The surface covered by this binder had two neighbouring parts: a helix at the target's N-terminus, carrying both hydrophobic and acidic side chains, and a stretch of β-sheet with backbone groups open to hydrogen bonding. The target was a class I SAM-dependent methyltransferase from Actinomycetes, and the binder was a 65-residue helical minibinder. Every structure here was computed, and every statement about binding came from a prediction of the interface rather than a measurement.

Target sequence: MLSIFAELASGGRIADVGCGPGQITQYLHQLGLDVFGIDLSPGMIEQARANFPELDLEVGSMAEIDRPDASLSGVIAWLSTIHLRDDQLPAVLVGFRRVLTDGAPVLMAFQVGDGPKHVDQQWGSQVDLTVHRRRPEAVAAMLQGAGFHVVMSTVFEPVGRPGAQVACLIGLST

Starting binder: MDRSDLLTALDYFDNTQRFIKQGDRRKAMQEIEKIQKLVKKNSGDPKFVEIGEALLAFVFGLLAQ

Structure prediction before any mutation:
Amino acid sequence: MLSIFAELASGGRIADVGCGPGQITQYLHQLGLDVFGIDLSPGMIEQARANFPELDLEVGSMAEIDRPDASLSGVIAWLSTIHLRDDQLPAVLVGFRRVLTDGAPVLMAFQVGDGPKHVDQQWGSQVDLTVHRRRPEAVAAMLQGAGFHVVMSTVFEPVGRPGAQVACLIGLST
Amino acid sequence: MDRSDLLTALDYFDNTQRFIKQGDRRKAMQEIEKIQKLVKKNSGDPKFVEIGEALLAFVFGLLAQ
Repeated sequence: MLSIFAELASGGRIADVGCGPGQITQYLHQLGLDVFGIDLSPGMIEQARANFPELDLEVGSMAEIDRPDASLSGVIAWLSTIHLRDDQLPAVLVGFRRVLTDGAPVLMAFQVGDGPKHVDQQWGSQVDLTVHRRRPEAVAAMLQGAGFHVVMSTVFEPVGRPGAQVACLIGLST
Repeated sequence: MDRSDLLTALDYFDNTQRFIKQGDRRKAMQEIEKIQKLVKKNSGDPKFVEIGEALLAFVFGLLAQ
């Protein structure tokens, strides 16, 4: 999935929005792509810089990407929109379209399900997070409404999480 | 890489998944054969072959379920 996105996004600058500790940003960088990571959490960016000192990383919001219109060749949101409410997500996707050149890809990975789930233990820690699980069809419709043509939609079981389903969608800006 | 052929392979891949979900194995195999032809057409491009074989491996995995 990431390799398909990388080929569709080649030749320009790519945003990894909600990059967390930097693994996806690093992978794309190792493929030779011009990628930078954005995360709202200064603590996550601090961790990502410690993990991968060579990466271009910044504190920022995916809801207000500080880049000019039509300046990016790709946007990737890997498990990073799952904390957005359904009333927030459409405007965020419009923001992704704004920063993308025509024909450029967005890749979204998200948890499959029917609505929000509160997670009070994750990674062996007590946390109070809301994860919005979504139907691939609903996210595809949101992408289409934001100015994307969906060219790939898959659902898979992530390694080490039996019974969990993750969707991966690729859309091209129209 | 041939971008038009890549997007066509993704269209066949989407069709394959849809036919598998509908239980239409014959139509799914027809779409798989179209992906295989695109991989053969682009056999001189190692990145296309890698992507195409990954798409095929994924849908063959779905058929085995």

On the binder's first helix, Arg3 hydrogen-bonded to the backbone of target Leu8 and Gly103, and Gln17 to that of Ser153. Between them, binder Leu6 lay against target Leu8, Leu7 against Leu172, Leu10 against Ile4 and Met152, and Phe13 against Met152 and Thr154. From the third helix, Lys47 formed a salt bridge with target Glu7, Ile51 covered Ser3, Ile4 and Glu7, and Phe58 met target Met1 and Thr154. The binder's own Met1 rested on Glu7. A script chose the mutations, always applying them to the best design so far.

With binder Leu7 changed to Asp, interaction with the target was predicted to be disfavoured. Leucine had packed against target Leu172, and the variant could not be placed reliably. A carboxylate is costly to strip of water, which probably made it a poor neighbour for that hydrophobic side chain.

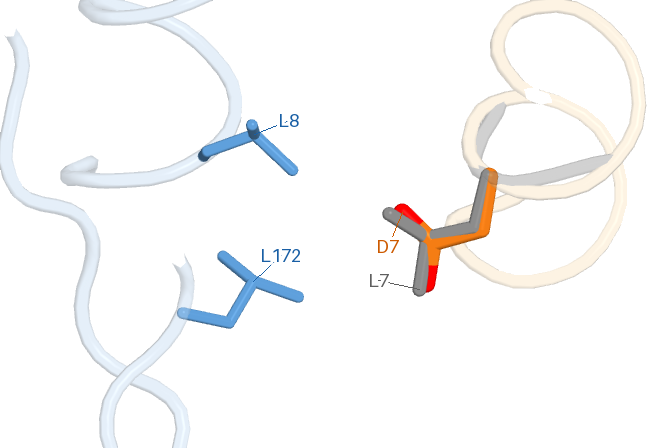
Leu7 to Asp, overlaid on the earlier pose near target Leu8 and Leu172, with the old side chain gray, the new one orange and target residues blue. Each close-up shows one of several predicted models, with close polar atoms joined by dashes; the text follows the consensus of the predictions, so the two can differ.

When Leu6 to Lys, Leu7 to Val and Phe58 to Ile were modelled together, the complex was destabilized. The original residues had covered target Leu8, Leu172, Met1 and Thr154, and no dependable binding mode emerged without them. Either the added charge or the smaller hydrophobic side chains could have been responsible.

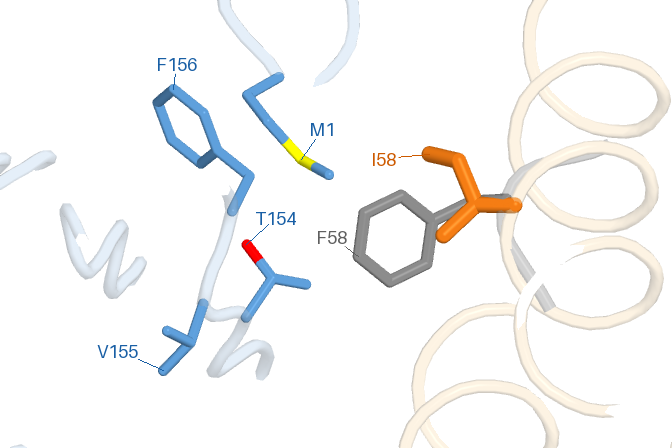
Phe58 to Ile, overlaid on the earlier pose, with target Met1, Thr154, Val155 and Phe156.

The design carrying Arg3 to Met, Leu6 to Trp and Leu55 to Arg was expected to bind more weakly than the start. Its position on the target was uncertain. Methionine could not supply arginine's side-chain hydrogen bonds, tryptophan may have crowded target Leu8, and a charge replaced a leucine that had grazed target Ile4.

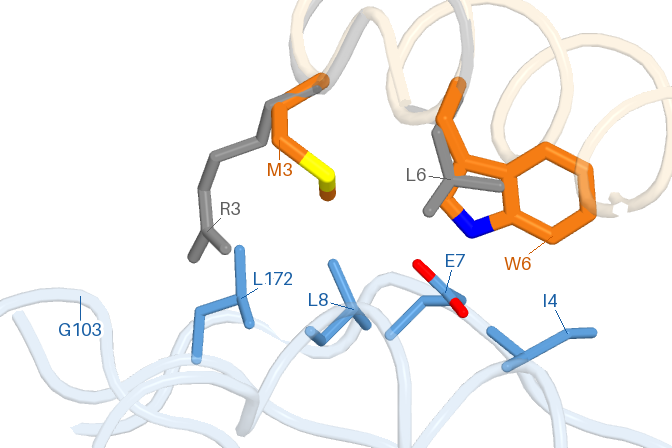
Arg3 to Met and Leu6 to Trp, overlaid on the earlier pose, with target Ile4, Glu7, Leu8, Gly103 and Leu172.

For Asp14 to Asn, predicted binding improved greatly, and this became the best design so far. The aspartate, on the first helix, had made no lasting contact, whereas asparagine hydrogen-bonded to the backbone of target Val151 and Ser153. The two residues are similar in size, but the amide can donate hydrogen bonds to backbone carbonyls that a carboxylate would repel, a likely reason for the gain. Binder Leu7 also reached target Val151, while Phe58 lost its packing against Thr154.

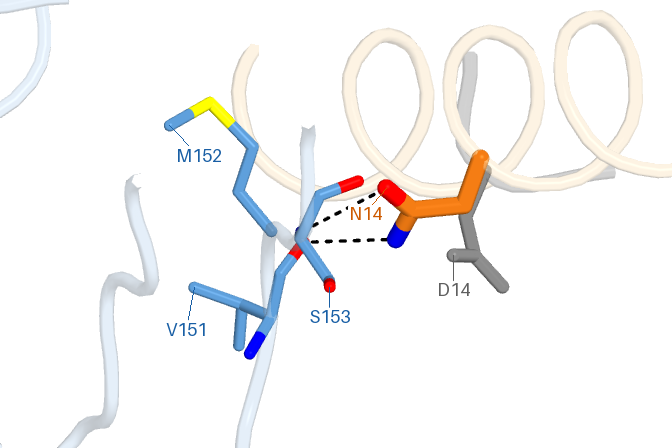
Asp14 to Asn, with target Val151, Met152 and Ser153.

With Leu6 to Met, Leu7 to Met and Gln17 to Ser added to the Asn14 design, the modelled interaction was strongly disfavoured. Gln17 had been bonding to target Thr154 and lying against it, as well as bonding to the Ser153 backbone. Serine was perhaps too short for this, and flexible methionines may have fitted less snugly than leucines, but there was no trustworthy structure to check.

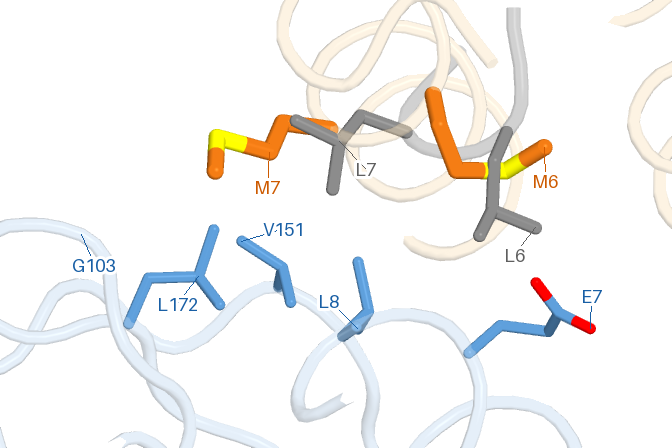
Leu7 to Met and Leu6 to Met, with target Glu7, Leu8, Gly103, Val151 and Leu172.

Modelling Lys27 to Arg, Lys40 to Ala and Phe60 to Arg gave a more stable complex, and all three joined Asn14 in the best design so far. Positions 27 and 40 lay on the second helix and position 60 on the third. None held a contact with the target before or after, so the contacts did not explain the gain, and no single mutation could be credited.

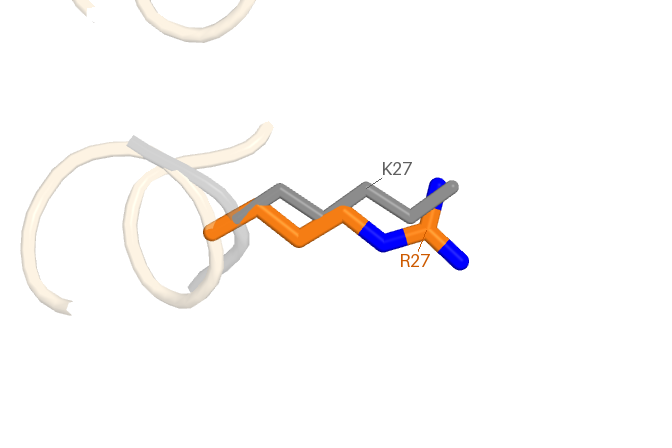
Lys27 to Arg, with no target residue close enough to draw.

The combination of Asn14 to Gln, Lys47 to Gln and Phe58 to Thr was expected to bind far more weakly than the best design so far. Gln14 lay against target Met152 and Ser153 and bonded to the Ser153 backbone, but the bond to Val151 was gone, as was binder Leu7's packing there. Neutral Gln47 only brushed target Glu7, ending the salt bridge, and Thr58 lost phenylalanine's faint contact with the strand. The longer amide may have been out of register, although its effect was not isolated.

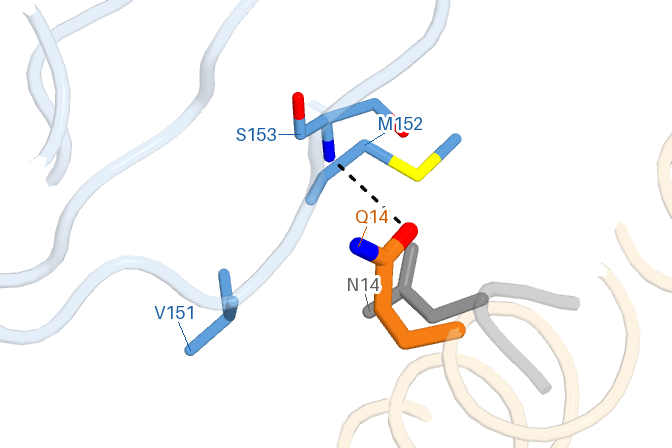
Asn14 to Gln, with target Val151, Met152 and Ser153.

For Leu7 to Val, Phe13 to Asn and Gln17 to Lys, computed binding deteriorated sharply. Val7 kept target Leu172 but fell short of Val151, Asn13 scarcely reached Met152, and Lys17 kept the Ser153 backbone bond while losing Thr154. Binder Asp11 gained a hydrogen bond to target His149, and Asn14 gained one to the Val150 backbone along with packing against Val151. These additions apparently could not make up for the lost cover along the strand.

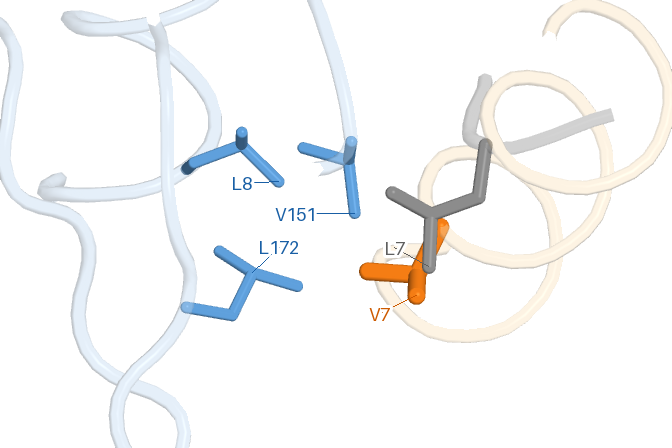
Leu7 to Val, with target Leu8, Val151 and Leu172.

With Phe58 to Ile alone, the interaction was predicted to be disfavoured. The ring had only skimmed target Thr154, Val155 and Phe156, and isoleucine skimmed just Thr154. Elsewhere, binder Leu7 lost target Val151, and Gln17 lost its hydrogen bond to Thr154. This suggested that a bulky third-helix residue helped seat the first helix despite making little contact itself.

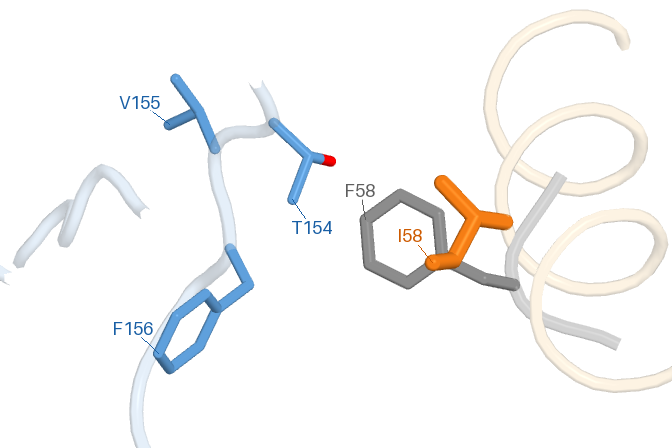
Phe58 to Ile, with target Thr154, Val155 and Phe156.

When Leu6 to Ile, Leu10 to Ile and Leu55 to Gln were modelled, the complex was greatly destabilized. These leucines had faced Leu8 and Ile4 on the target helix, with Leu10 also bridging to Met152, and the variant found no convincing placement. Isoleucine branches closer to the backbone than leucine, so shape may have mattered, as may the polarity added at position 55.

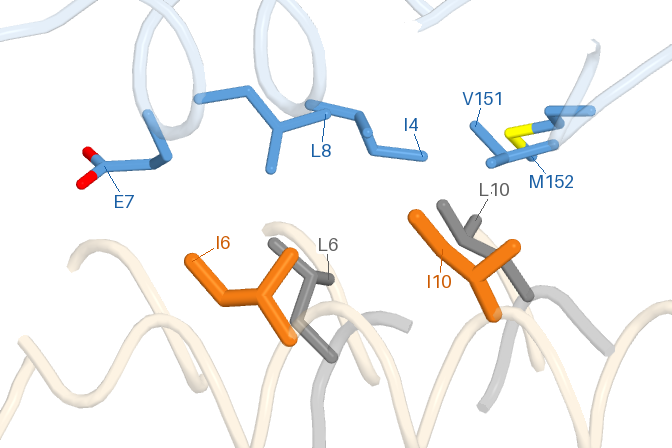
Leu10 to Ile and Leu6 to Ile, with target Ile4, Glu7, Leu8, Val151 and Met152.

The design with Leu6 to Ile, Gln17 to Tyr and Ile51 to Leu was expected to bind much more weakly. Its contacts could not be assigned with confidence. A rigid tyrosine probably could not reproduce glutamine's bonds to target Ser153 and Thr154, while the other mutations reshaped side chains that had fitted against Leu8, Ser3 and Ile4.

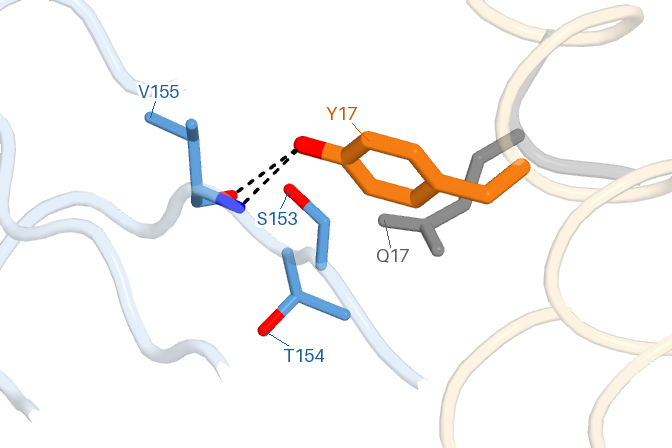
Gln17 to Tyr, with target Ser153, Thr154 and Val155.

For Thr8 to Ser, predicted binding stayed about the same, and the mutation was not kept. Although position 8 lay on the first helix, neither residue engaged the target steadily, so the missing methyl group presumably had little to offer the interface.

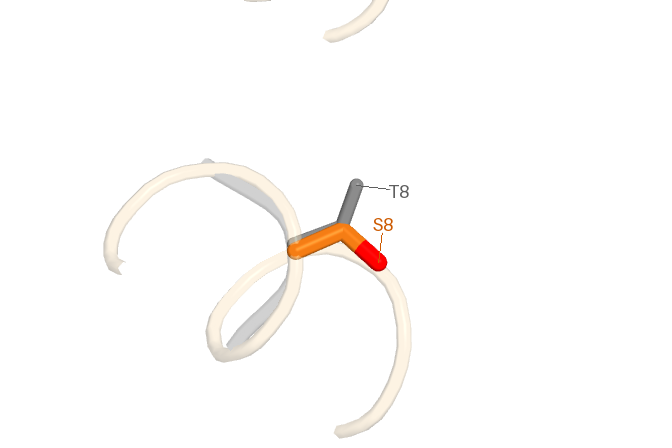
Thr8 to Ser, with no target residue near enough to show.

With Thr8 to Ser, Arg18 to Met and Ala54 to Ser together, the modelled interaction was essentially unaffected, and none was carried forward. These first- and third-helix positions made no persistent target contact in either form, which may be why removing a charge and adding a hydroxyl were tolerated.

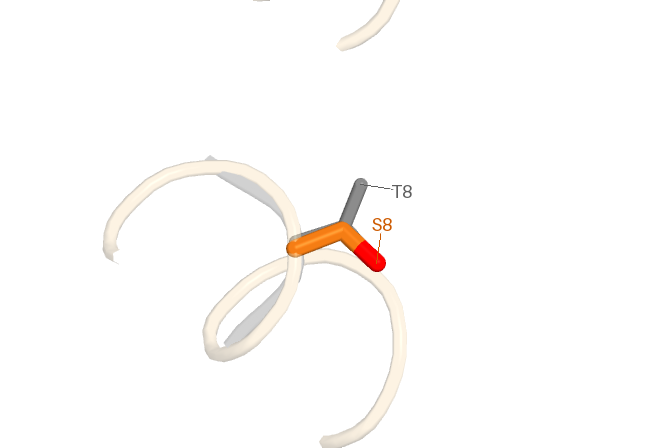
Thr8 to Ser in the triple mutant, with no target residue within drawing range.

When Ile51 to Tyr was modelled, the complex was about as stable as before, so isoleucine stayed. Tyrosine preserved the packing against target Ser3 and Ile4, and added both packing and a hydrogen bond with Glu7, while binder Leu55 settled against Ile4. However, binder Lys47 lost its salt bridge and Leu6 lost target Leu8. The gains and losses seemed to cancel.

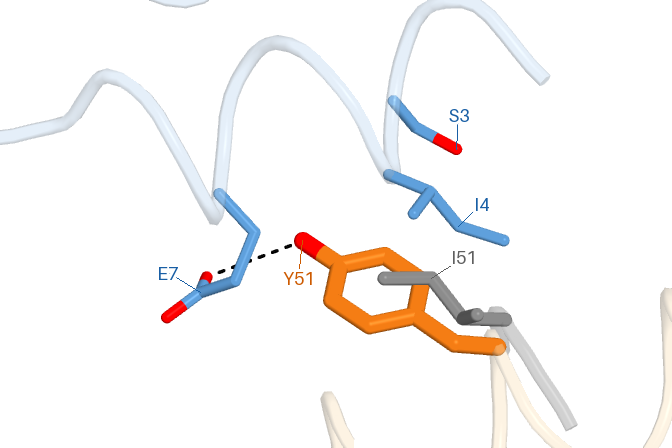
Ile51 to Tyr, with target Ser3, Ile4 and Glu7.

Changing binder Met1 to Lys was expected to leave binding on par with the best design so far, and it was not adopted. Methionine had leaned on target Glu7 from the terminal loop, but lysine made no lasting contact despite its complementary charge. Binder Leu6 now met Glu7, and the Lys47 salt bridge again disappeared without evident cost.

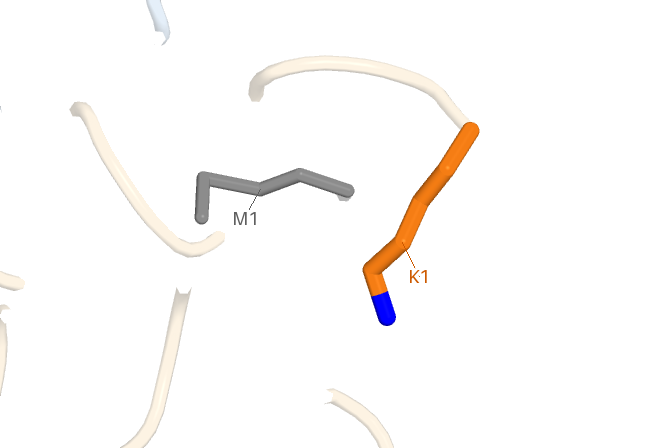
Met1 to Lys, with the old binder overlaid on the new pose and no target residue close enough to draw.

For Phe13 to Leu, Lys47 to Asn and Phe58 to Asp, predicted binding fell steeply. No reliable arrangement of the complex emerged. The mutations removed the ring covering target Met152 and Thr154, the charge paired with Glu7, and the second ring beside the strand. Since the salt bridge had seemed dispensable, the aromatic losses were the likelier cause.

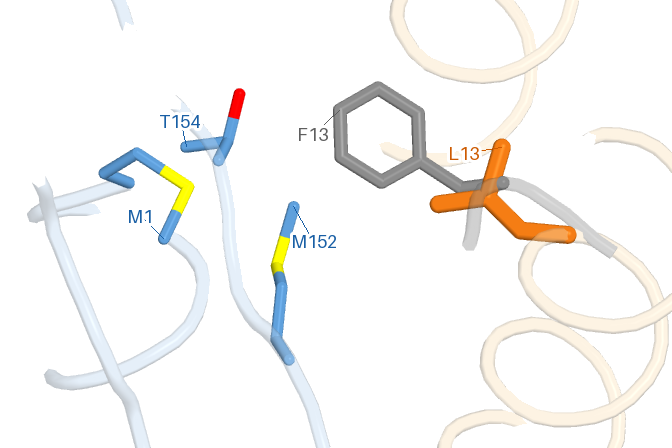
Phe13 to Leu, with target Met1, Met152 and Thr154.

With Arg3 to Gln, the computed interaction was disfavoured. Arginine had bonded to the backbone of target Leu8 and Gly103, linking helix and sheet, whereas glutamine bonded only to the Glu7 backbone. The shorter, neutral side chain probably lacked the reach and the donor groups to span that gap.

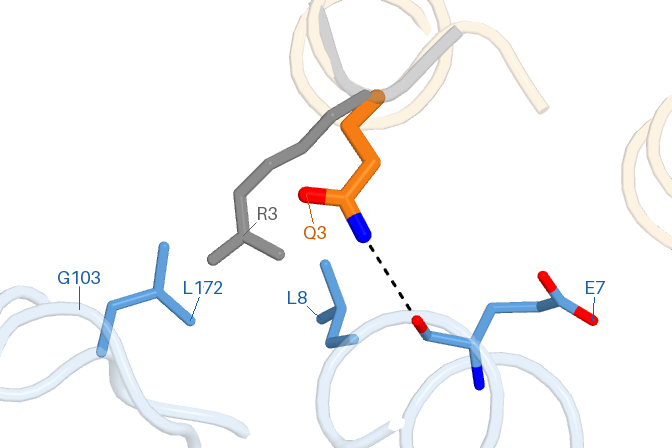
Arg3 to Gln, with target Glu7, Leu8, Gly103 and Leu172.

When Leu6 to Phe, Leu7 to Glu and Phe13 to Trp were modelled, the complex was severely destabilized. The binder's placement was left in doubt. Glutamate put a charge where leucine had met target Val151 and Leu172, echoing the earlier aspartate, and the larger rings may have crowded target Leu8 and Met152.

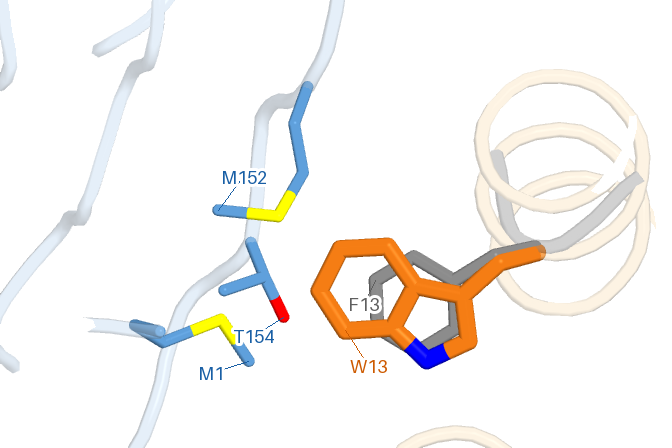
Phe13 to Trp, overlaid on the earlier pose, with target Met1, Met152 and Thr154.

The best design overall carried Asp14 to Asn, Lys27 to Arg, Lys40 to Ala and Phe60 to Arg. It was predicted to bind far better than the start, and its interface was modelled with confidence.

Final binder: MDRSDLLTALDYFNNTQRFIKQGDRRRAMQEIEKIQKLVAKNSGDPKFVEIGEALLAFVRGLLAQ

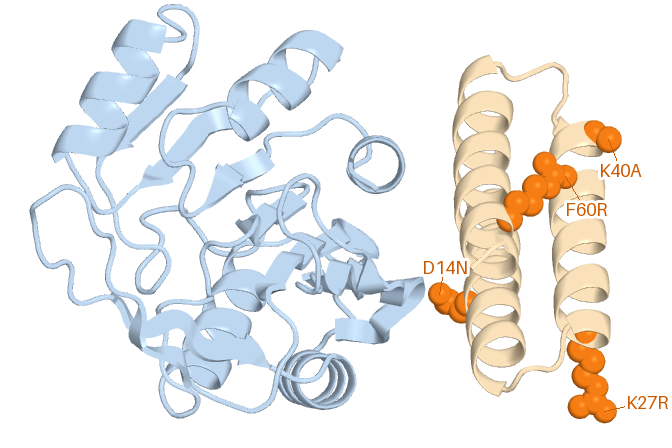
The whole final complex, with the target pale blue, the binder pale orange and the side chains that differ from the start as orange spheres.

Taken together, the predictions favoured a first helix that offered hydrogen bonds to the target's backbone alongside a closely fitted hydrophobic stripe. The clearest preference was for Asn14, a short, neutral amide beside target Val151. Long, positively charged Arg3 was preferred to glutamine for reaching target Leu8 and Gly103, and Leu7 was preferred to an acid beside Leu172. Leu6, Leu10, Phe13 and Gln17 completed this face; every design that altered them fared worse, though they were only ever changed alongside other residues.

On the third helix, the predictions favoured an aromatic ring at position 58, accepted isoleucine or tyrosine at 51, and depended little on the Lys47 salt bridge. Away from the interface, Arg27, Ala40 and Arg60 were favoured as a group. What they counted against was charge in the hydrophobic stripe, an acid facing the strand backbone at position 14, and combinations that shrank, enlarged or rebranched the first helix's packed side chains.